Client: How does a binder grip a site that combines a strand edge, which needs backbone hydrogen bonds, with greasy side chains that need shelter from water?

Consultant: That is the problem posed by Receptor-like protein 12 from Gossypium, or possibly one domain of it. Every structure and effect on binding here is computed, not measured.

Client: The target sequence is: MNKLHGTIPSTFAKRCALKNLNLNSNHLEGSLTPSITNCKDLQVLDVGNNMINDSFPHWIETLSELQVLVLHSNKFHGPITAPTSSGSLPKLRIVDLSCNNFFGPLPTGYIKNF

The starting binder, 83 residues long, is: EIYRYNPEELLDLPYSEDVEILSYEDVRLVLRELKDGTFVLDLRLPGGRRYIFIFNLNLSEEQRKELRETLKRLLREILEEYQ

The two are predicted to dock like this:
């Protein structure tokens, strides 16, 4: 059974209809790609248990259907960026950012955006 | 092959003795700190809404203590909005 290697493709299709992007438990490296936002119907973004090395993917706030964000156990670093408006991510219910190298301010913006 | 997400299937996580639980009628706000230092917020709000936020920050013990108190204060503020 082979595991996925390398980086996440930099070019998601402009008419991406994915609702579930689950790449959990692979050997992915490098950064996430903002072109994931082309998948406007995306409900689940799960890249847990990889070796992704990036800052917090602030662009997820444009994913208005997003319900689940899992970044668990990667090499994410830097501060956790709060949403720029209180109405962003109205359907987000589960966020797992554990087992990374995040630091800095408390992510209260995600908690108060209910 | 349709992805079905059910938040009621969330994992039972180990926690420390420093659990904070606030409740009022159908509101239940839970703060857990796991043995590895991970924080878990489990917020149950009116209308069957539920939010779960799991994170770990690279903090000194002093910073962790301040964060714990800040989270407890935030939960009290949230509860007050419901009376």
């Amino acid at each position: 059974m082979n595991k996925l290697h390398g980086t996440i493709p930099s070019t998601f299709a402009k008419r991406c209809a994915l609702k579930n992007l689950n790449l959990n438990s692979n050997h992915l490296e490098g950064s996430l790609t903002p072109s994931i936002t082309n998948c406007k119907d995306l409900q689940v973004l799960d890249v847990g248990n990889n070796m992704i090395n990036d800052s917090f993917p602030h662009w997820i706030e444009t994913l208005s259907e997003l319900q689940v964000l899992v970044l668990h156990s990667n090499k994410f670093h830097g501060p956790i960026t709060a949403p720029t408006s209180s109405g962003s991510l109205p359907k987000l219910r589960i966020v797992d950012l554990s087992c990374n190298n995040f630091f800095g301010p408390l992510p209260t913006g995600y908690i108060k955006n209910f | 092959e349709i992805y079905r997400y059910n938040p009621e299937e969330l994992l039972d996580l180990p926690y420390s003795e420093d659990v904070e639980i606030l409740s009022y009628e159908d509101v239940r706000l839970v703060l857990r700190e796991l043995k590895d230092g991970t924080f878990v917020l489990d917020l149950r709000l009116p209308g069957g809404r539920r939010y779960i936020f799991i994170f770990n920050l690279n903090l000194s013990e002093e910073q962790r203590k301040e964060l714990r108190e800040t989270l407890k204060r935030l939960l009290r503020e949230i509860l007050e909005e419901y009376q």

One mutant combines Y3V, L43I and I78Q. Binder Y3 rests on target V44, while L43 and I78 graze target I111. Does this reduce predicted binding?

Consultant: No, it holds, and the start remains the running best. V3 skims target Q67, I43 meets target F114, and Q78 makes only glancing contacts. Binder Y5 takes over against V44, perhaps compensating.

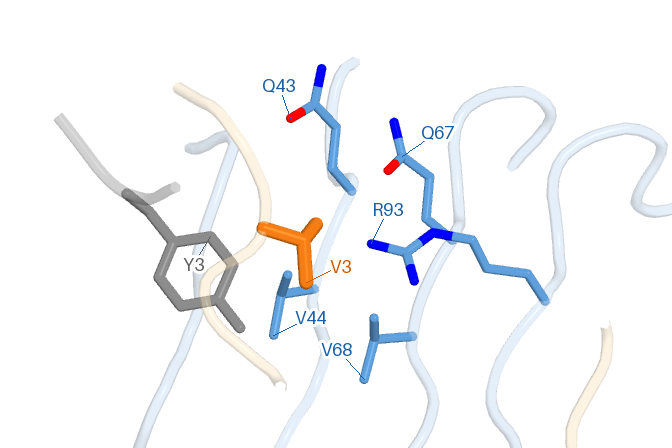
Y3V near target V44 and Q67, with the old binder overlaid on the new pose; old side chains are gray, new ones orange and target residues blue. The close-ups each come from a single predicted structure, whose polar contacts are dashed; the text counts only contacts that most of the models share.

Client: Take Y5W, F53E and L67F. Y5 touches target I94, F53 sits against target V95, P107, Y110 and I111, and L67 meets target L106. Is predicted binding lower or higher?

Consultant: Much lower, with no reliable pose. Burying glutamate's charge among hydrophobic residues is a plausible cause, though the other replacements could contribute.

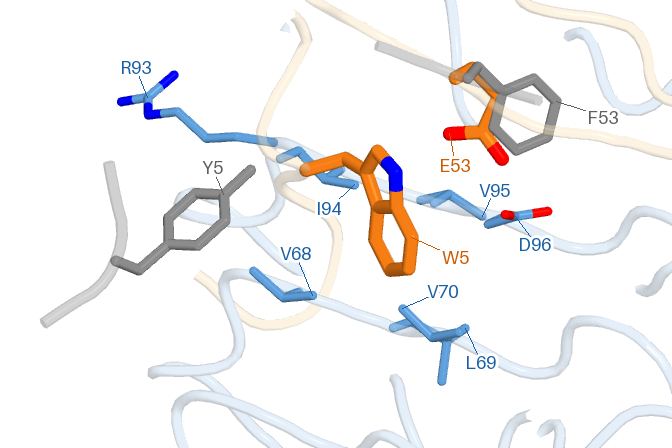
F53E and Y5W overlaid on the earlier pose, near target V70, I94 and V95.

Client: F55 contacts target L106, and L57 contacts target F102 and F103. Is the F55Y, L57M mutant predicted to bind worse than the running best?

Consultant: Yes, far worse. Y55 adds target L97 and M57 adds target G104, so lost contacts don't explain it. A buried hydroxyl or a more flexible chain may be costly.

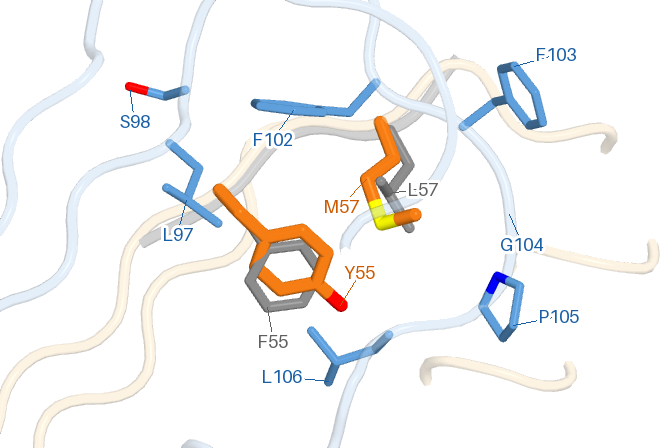
F55Y and L57M beside target L97, F102, F103 and L106.

Client: Say whether L45I with L71E hurts or helps. L45 brushes target F114, and L71 leans on target L106.

Consultant: It hurts badly in the prediction. Neither new residue holds a contact, and binder N58 loses its backbone bond to target F102. Glutamate probably suits this greasy surface poorly.

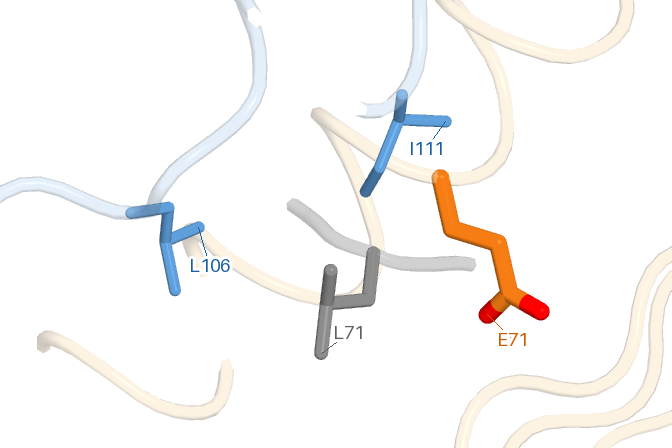
L71E near target L106 and I111.

Client: L10 has no lasting target contact, and N58 bonds backbone to backbone with target F102. Do L10A and N58E reduce predicted binding?

Consultant: No, it holds, and neither is adopted. E58 keeps that bond, which needs no particular side chain, and adds one to target N101 without evident benefit.

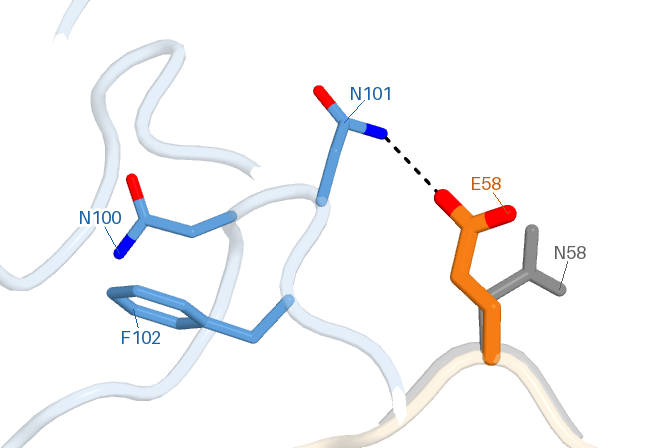
N58E beside target N101 and F102.

Client: Consider L10V, I54Y and L74I. I54 pairs with the backbone of target V95 and L97 and touches D96; L74 contacts target T108, I111 and K112. Lower or higher?

Consultant: Predicted binding is lower. V10 stays clear of the target, Y54 keeps the old contacts, and I74 loses I111. These changes don't identify a cause.

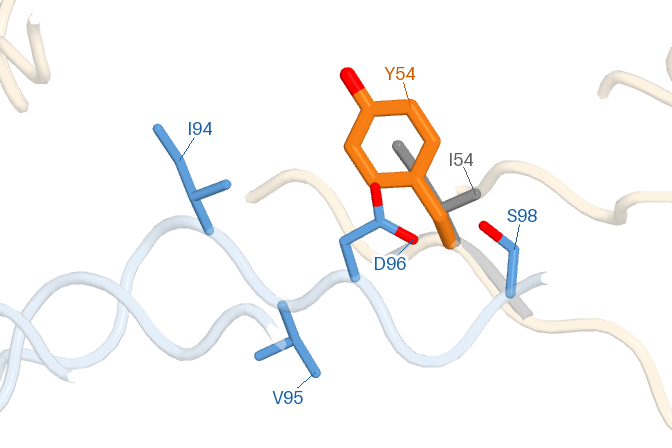
I54Y near target V95, D96 and S98.

Client: Is the I52L, N58R, Y82Q mutant worse than the running best? I52 pairs with the backbone of target R93 and V95, N58 with F102, and Y82 has no steady partner.

Consultant: No, they're predicted to be comparable, so the start stays. L52 preserves the pairing, while R58 and Q82 hold no contact. The F102 bond looks dispensable.

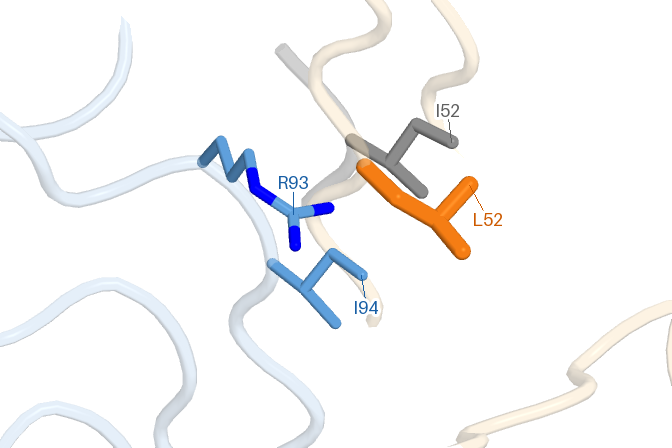
I52L beside target R93 and I94.

Client: Do L43Y, L45V and L71Y hurt or help? The leucines graze target I111, graze F114 and press on L106, respectively.

Consultant: They hurt predicted binding. Y71 bonds to the backbone of target L106 and touches I111, but positions 43 and 45 disengage and binder F53 loses I111. Bulky rings may disturb the packing.

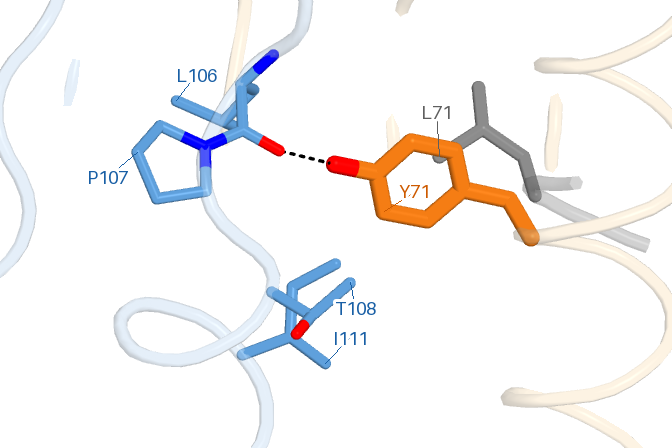
L71Y among target L106, T108 and I111.

Client: F53 covers the hydrophobic patch around target V95, and N58 bonds to target F102. Do F53H and N58Y reduce predicted binding?

Consultant: Yes, sharply, and no dependable pose emerges. Position 58 has tolerated other replacements, so suspicion falls on histidine, which, like glutamate, is more polar than phenylalanine.

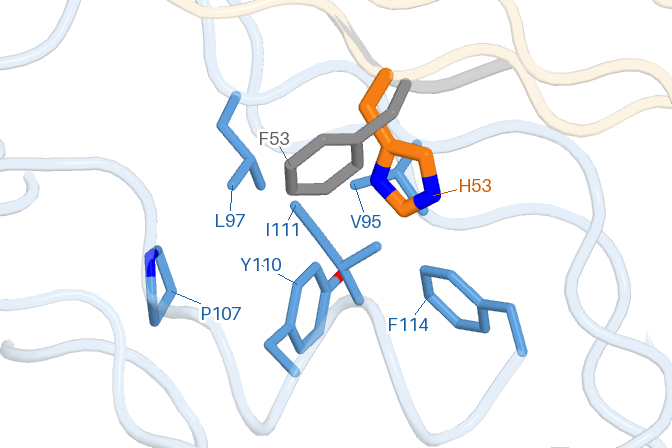
F53H among target V95, P107, Y110 and I111.

Client: Y5 rests on target I94, and L57 on target F102 and F103. Is predicted binding lower or higher after Y5F and L57M?

Consultant: Lower. F5 adds target V68, while M57 trades F102 for G104. Methionine 57 now appears in two weaker mutants, although the missing tyrosine hydroxyl could also matter.

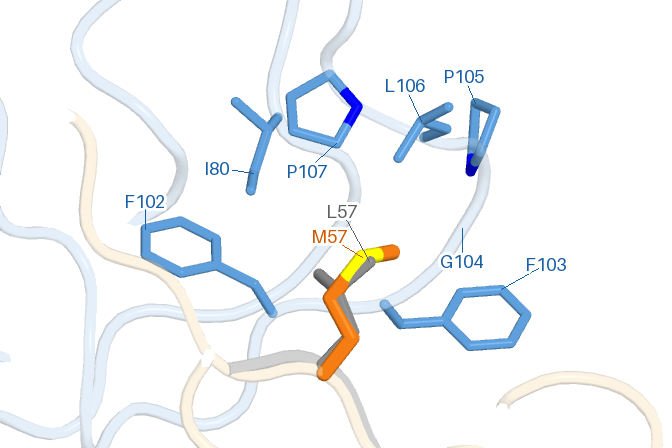
L57M near target F102, F103 and G104.

Client: Is the N56S, N58M, L74I mutant worse than the running best? N56 skims target S98, C99 and F102, N58 bonds to F102, and L74 contacts target T108, I111 and K112.

Consultant: No, predicted binding is comparable, and nothing is kept. S56 meets S98 and bonds to the C99 backbone, M58 lets go, and I74 loses T108. Gains and losses may cancel.

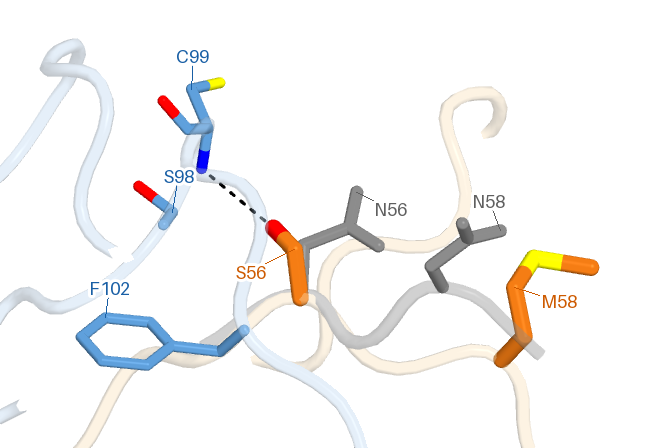
N56S and N58M beside target S98, C99 and F102.

Client: Say whether D18I with I54F hurts or helps. D18 has no steady partner, and I54 pairs with target V95 and L97 beside D96.

Consultant: Neither, by prediction, so the start stays. I18 makes no lasting contact and F54 repeats isoleucine's, probably because the pairing runs through the backbone.

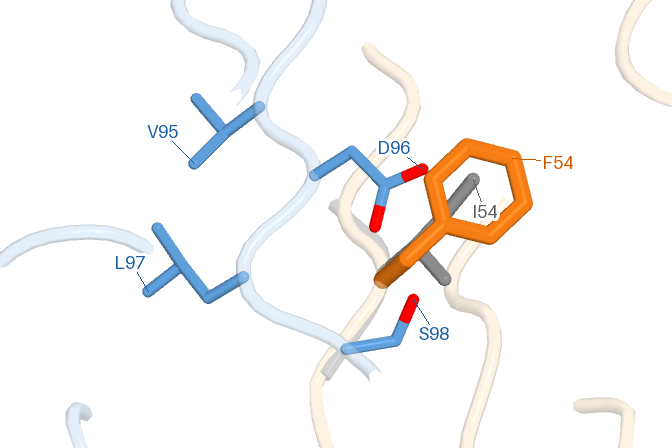
I54F near target V95, D96 and L97.

Client: Do I2L, Y51F and N56D reduce predicted binding? I2 lacks a stable contact, Y51 touches target R93 and F114, and N56 skims the target loop around C99.

Consultant: No, they increase it, and this becomes the running best. F51 adds target L92 and V95, plausibly settling in better without a hydroxyl. D56 touches target S98 and bonds to the C99 backbone, while L2 stays unengaged. Binder Y5 bonds to target N22 and D46. No single replacement can claim the credit.

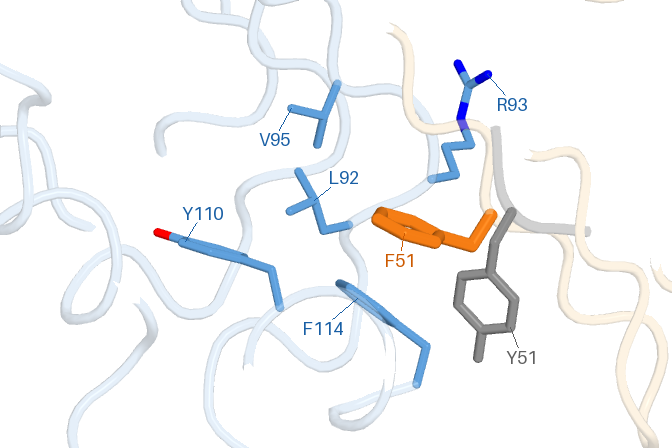
Y51F among target L92, R93, V95 and F114.

Client: In that design, L45 touches target F114, and I54 still pairs with target V95 and L97. Is predicted binding lower or higher after L45M and I54M?

Consultant: Essentially the same, so neither is retained. Both methionines preserve the contacts, suggesting some latitude at these positions.

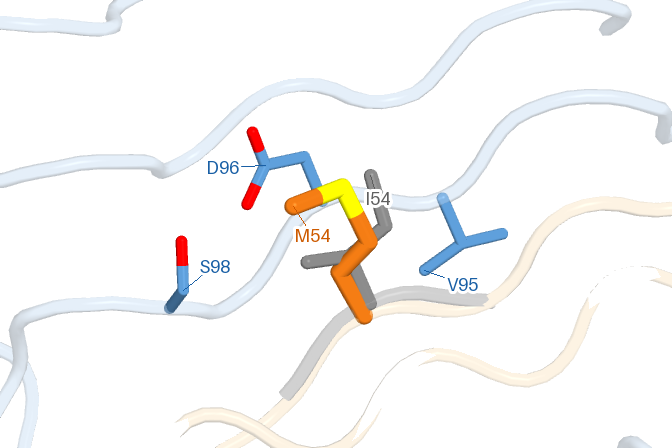
I54M beside target V95, D96 and S98.

Client: Is the I54F, D56L mutant worse than the running best? I54 makes that same pairing, and D56 engages target S98 and C99.

Consultant: No, it's predicted to be better, and both are carried forward. F54 keeps the pairing, while L56 gives up the hydrogen bond and nestles against S98 and C99. Since I54F appeared in a neutral mutant earlier, leucine is the likelier contributor, perhaps by sparing the cost of stripping water from a charge.

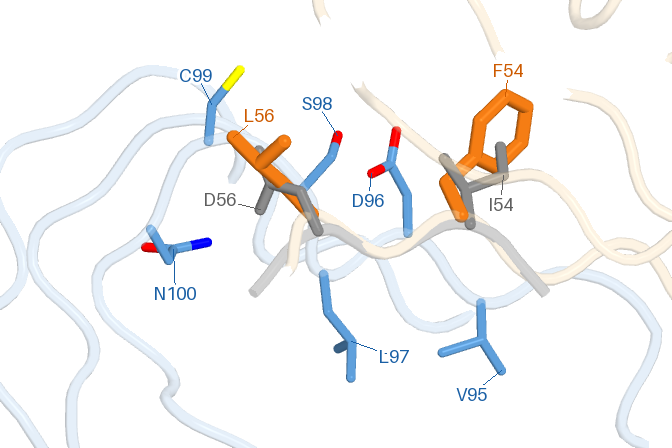
I54F and D56L along target V95, D96, S98 and C99.

Client: Do T38V, L57M and L79A hurt or help? T38 touches target S98, L57 now covers target F103, G104 and L106, and L79 has no steady partner.

Consultant: They greatly hurt predicted binding. V38 keeps S98 and A79 stays unengaged, but M57 only skims G104 and L106. Binder F51 and F53 also lose target Y110. Looser packing may outweigh a new salt bridge from binder E77 to target K112.

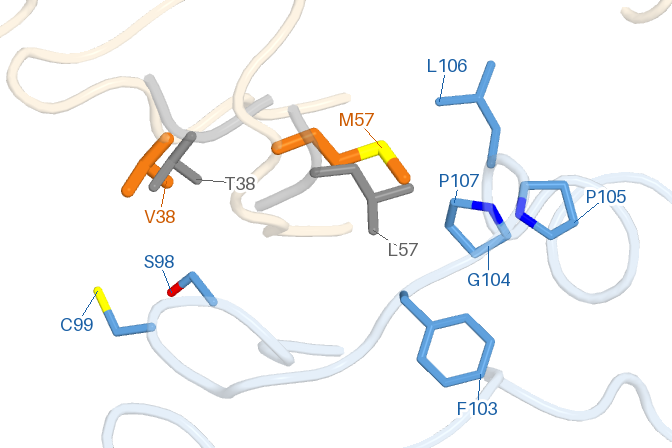
L57M and T38V near target S98, F103, G104 and L106.

Client: With T38 on target S98 and I52 paired to target R93 and V95, do T38V and I52F reduce predicted binding?

Consultant: Yes, drastically, leaving no trustworthy pose. The ring might crowd the strand pairing, but T38V appears in both of these large drops, so the cause is unresolved.

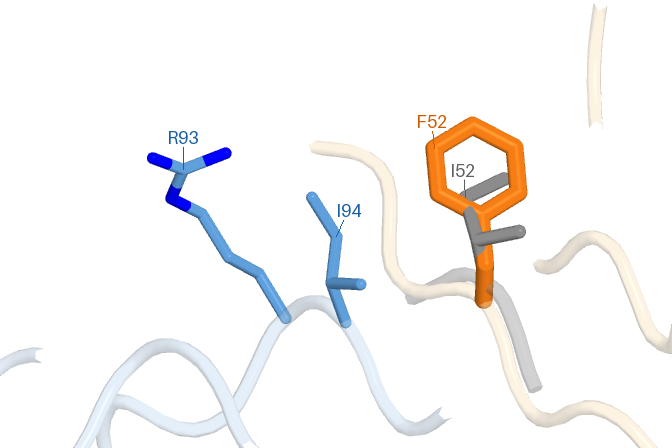
I52F overlaid on the earlier pose, beside target R93 and I94.

Client: Which design is best overall?

Consultant: The one carrying I2L, Y51F, I54F and N56L, the last by way of aspartate. It is predicted to bind far better than the start, with a confidently modelled interface.

Its sequence is: ELYRYNPEELLDLPYSEDVEILSYEDVRLVLRELKDGTFVLDLRLPGGRRFIFFFLLNLSEEQRKELRETLKRLLREILEEYQ

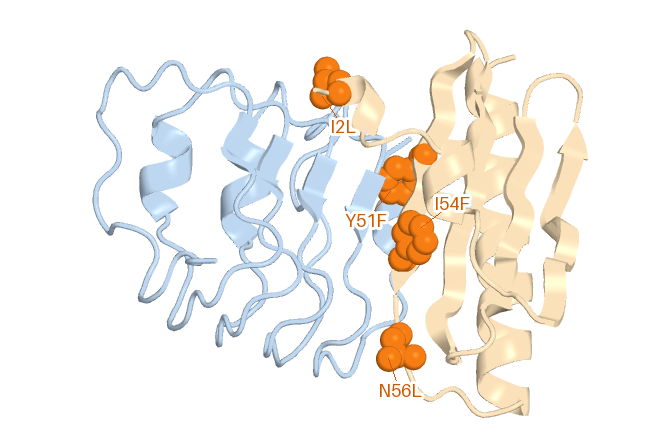
The final complex, with the target pale blue, the binder pale orange and side chains that differ from the start as orange spheres.

Client: What does this target want from a binder?

Consultant: The predictions favor a strand whose backbone at positions 52 and 54 pairs with target R93, V95 and L97, with isoleucine or leucine at 52 and isoleucine, methionine or phenylalanine at 54. Phenylalanines at 51, 53 and 55 cover the hydrophobic surface from target L92 and V95 to P107, Y110 and F114. Leucines suit 56, against target S98 and C99, and 57, against F103 and L106. Binder L67, L71 and L74 cover the target helix and neighboring L106, while Y5 supplies hydrogen bonds to target N22 and D46.

The predictions disfavor polar side chains at 53, 55 and 71, methionine at 57, and possibly valine at 38 or a ring at 52. Each warning is an inference, because those replacements always came with others.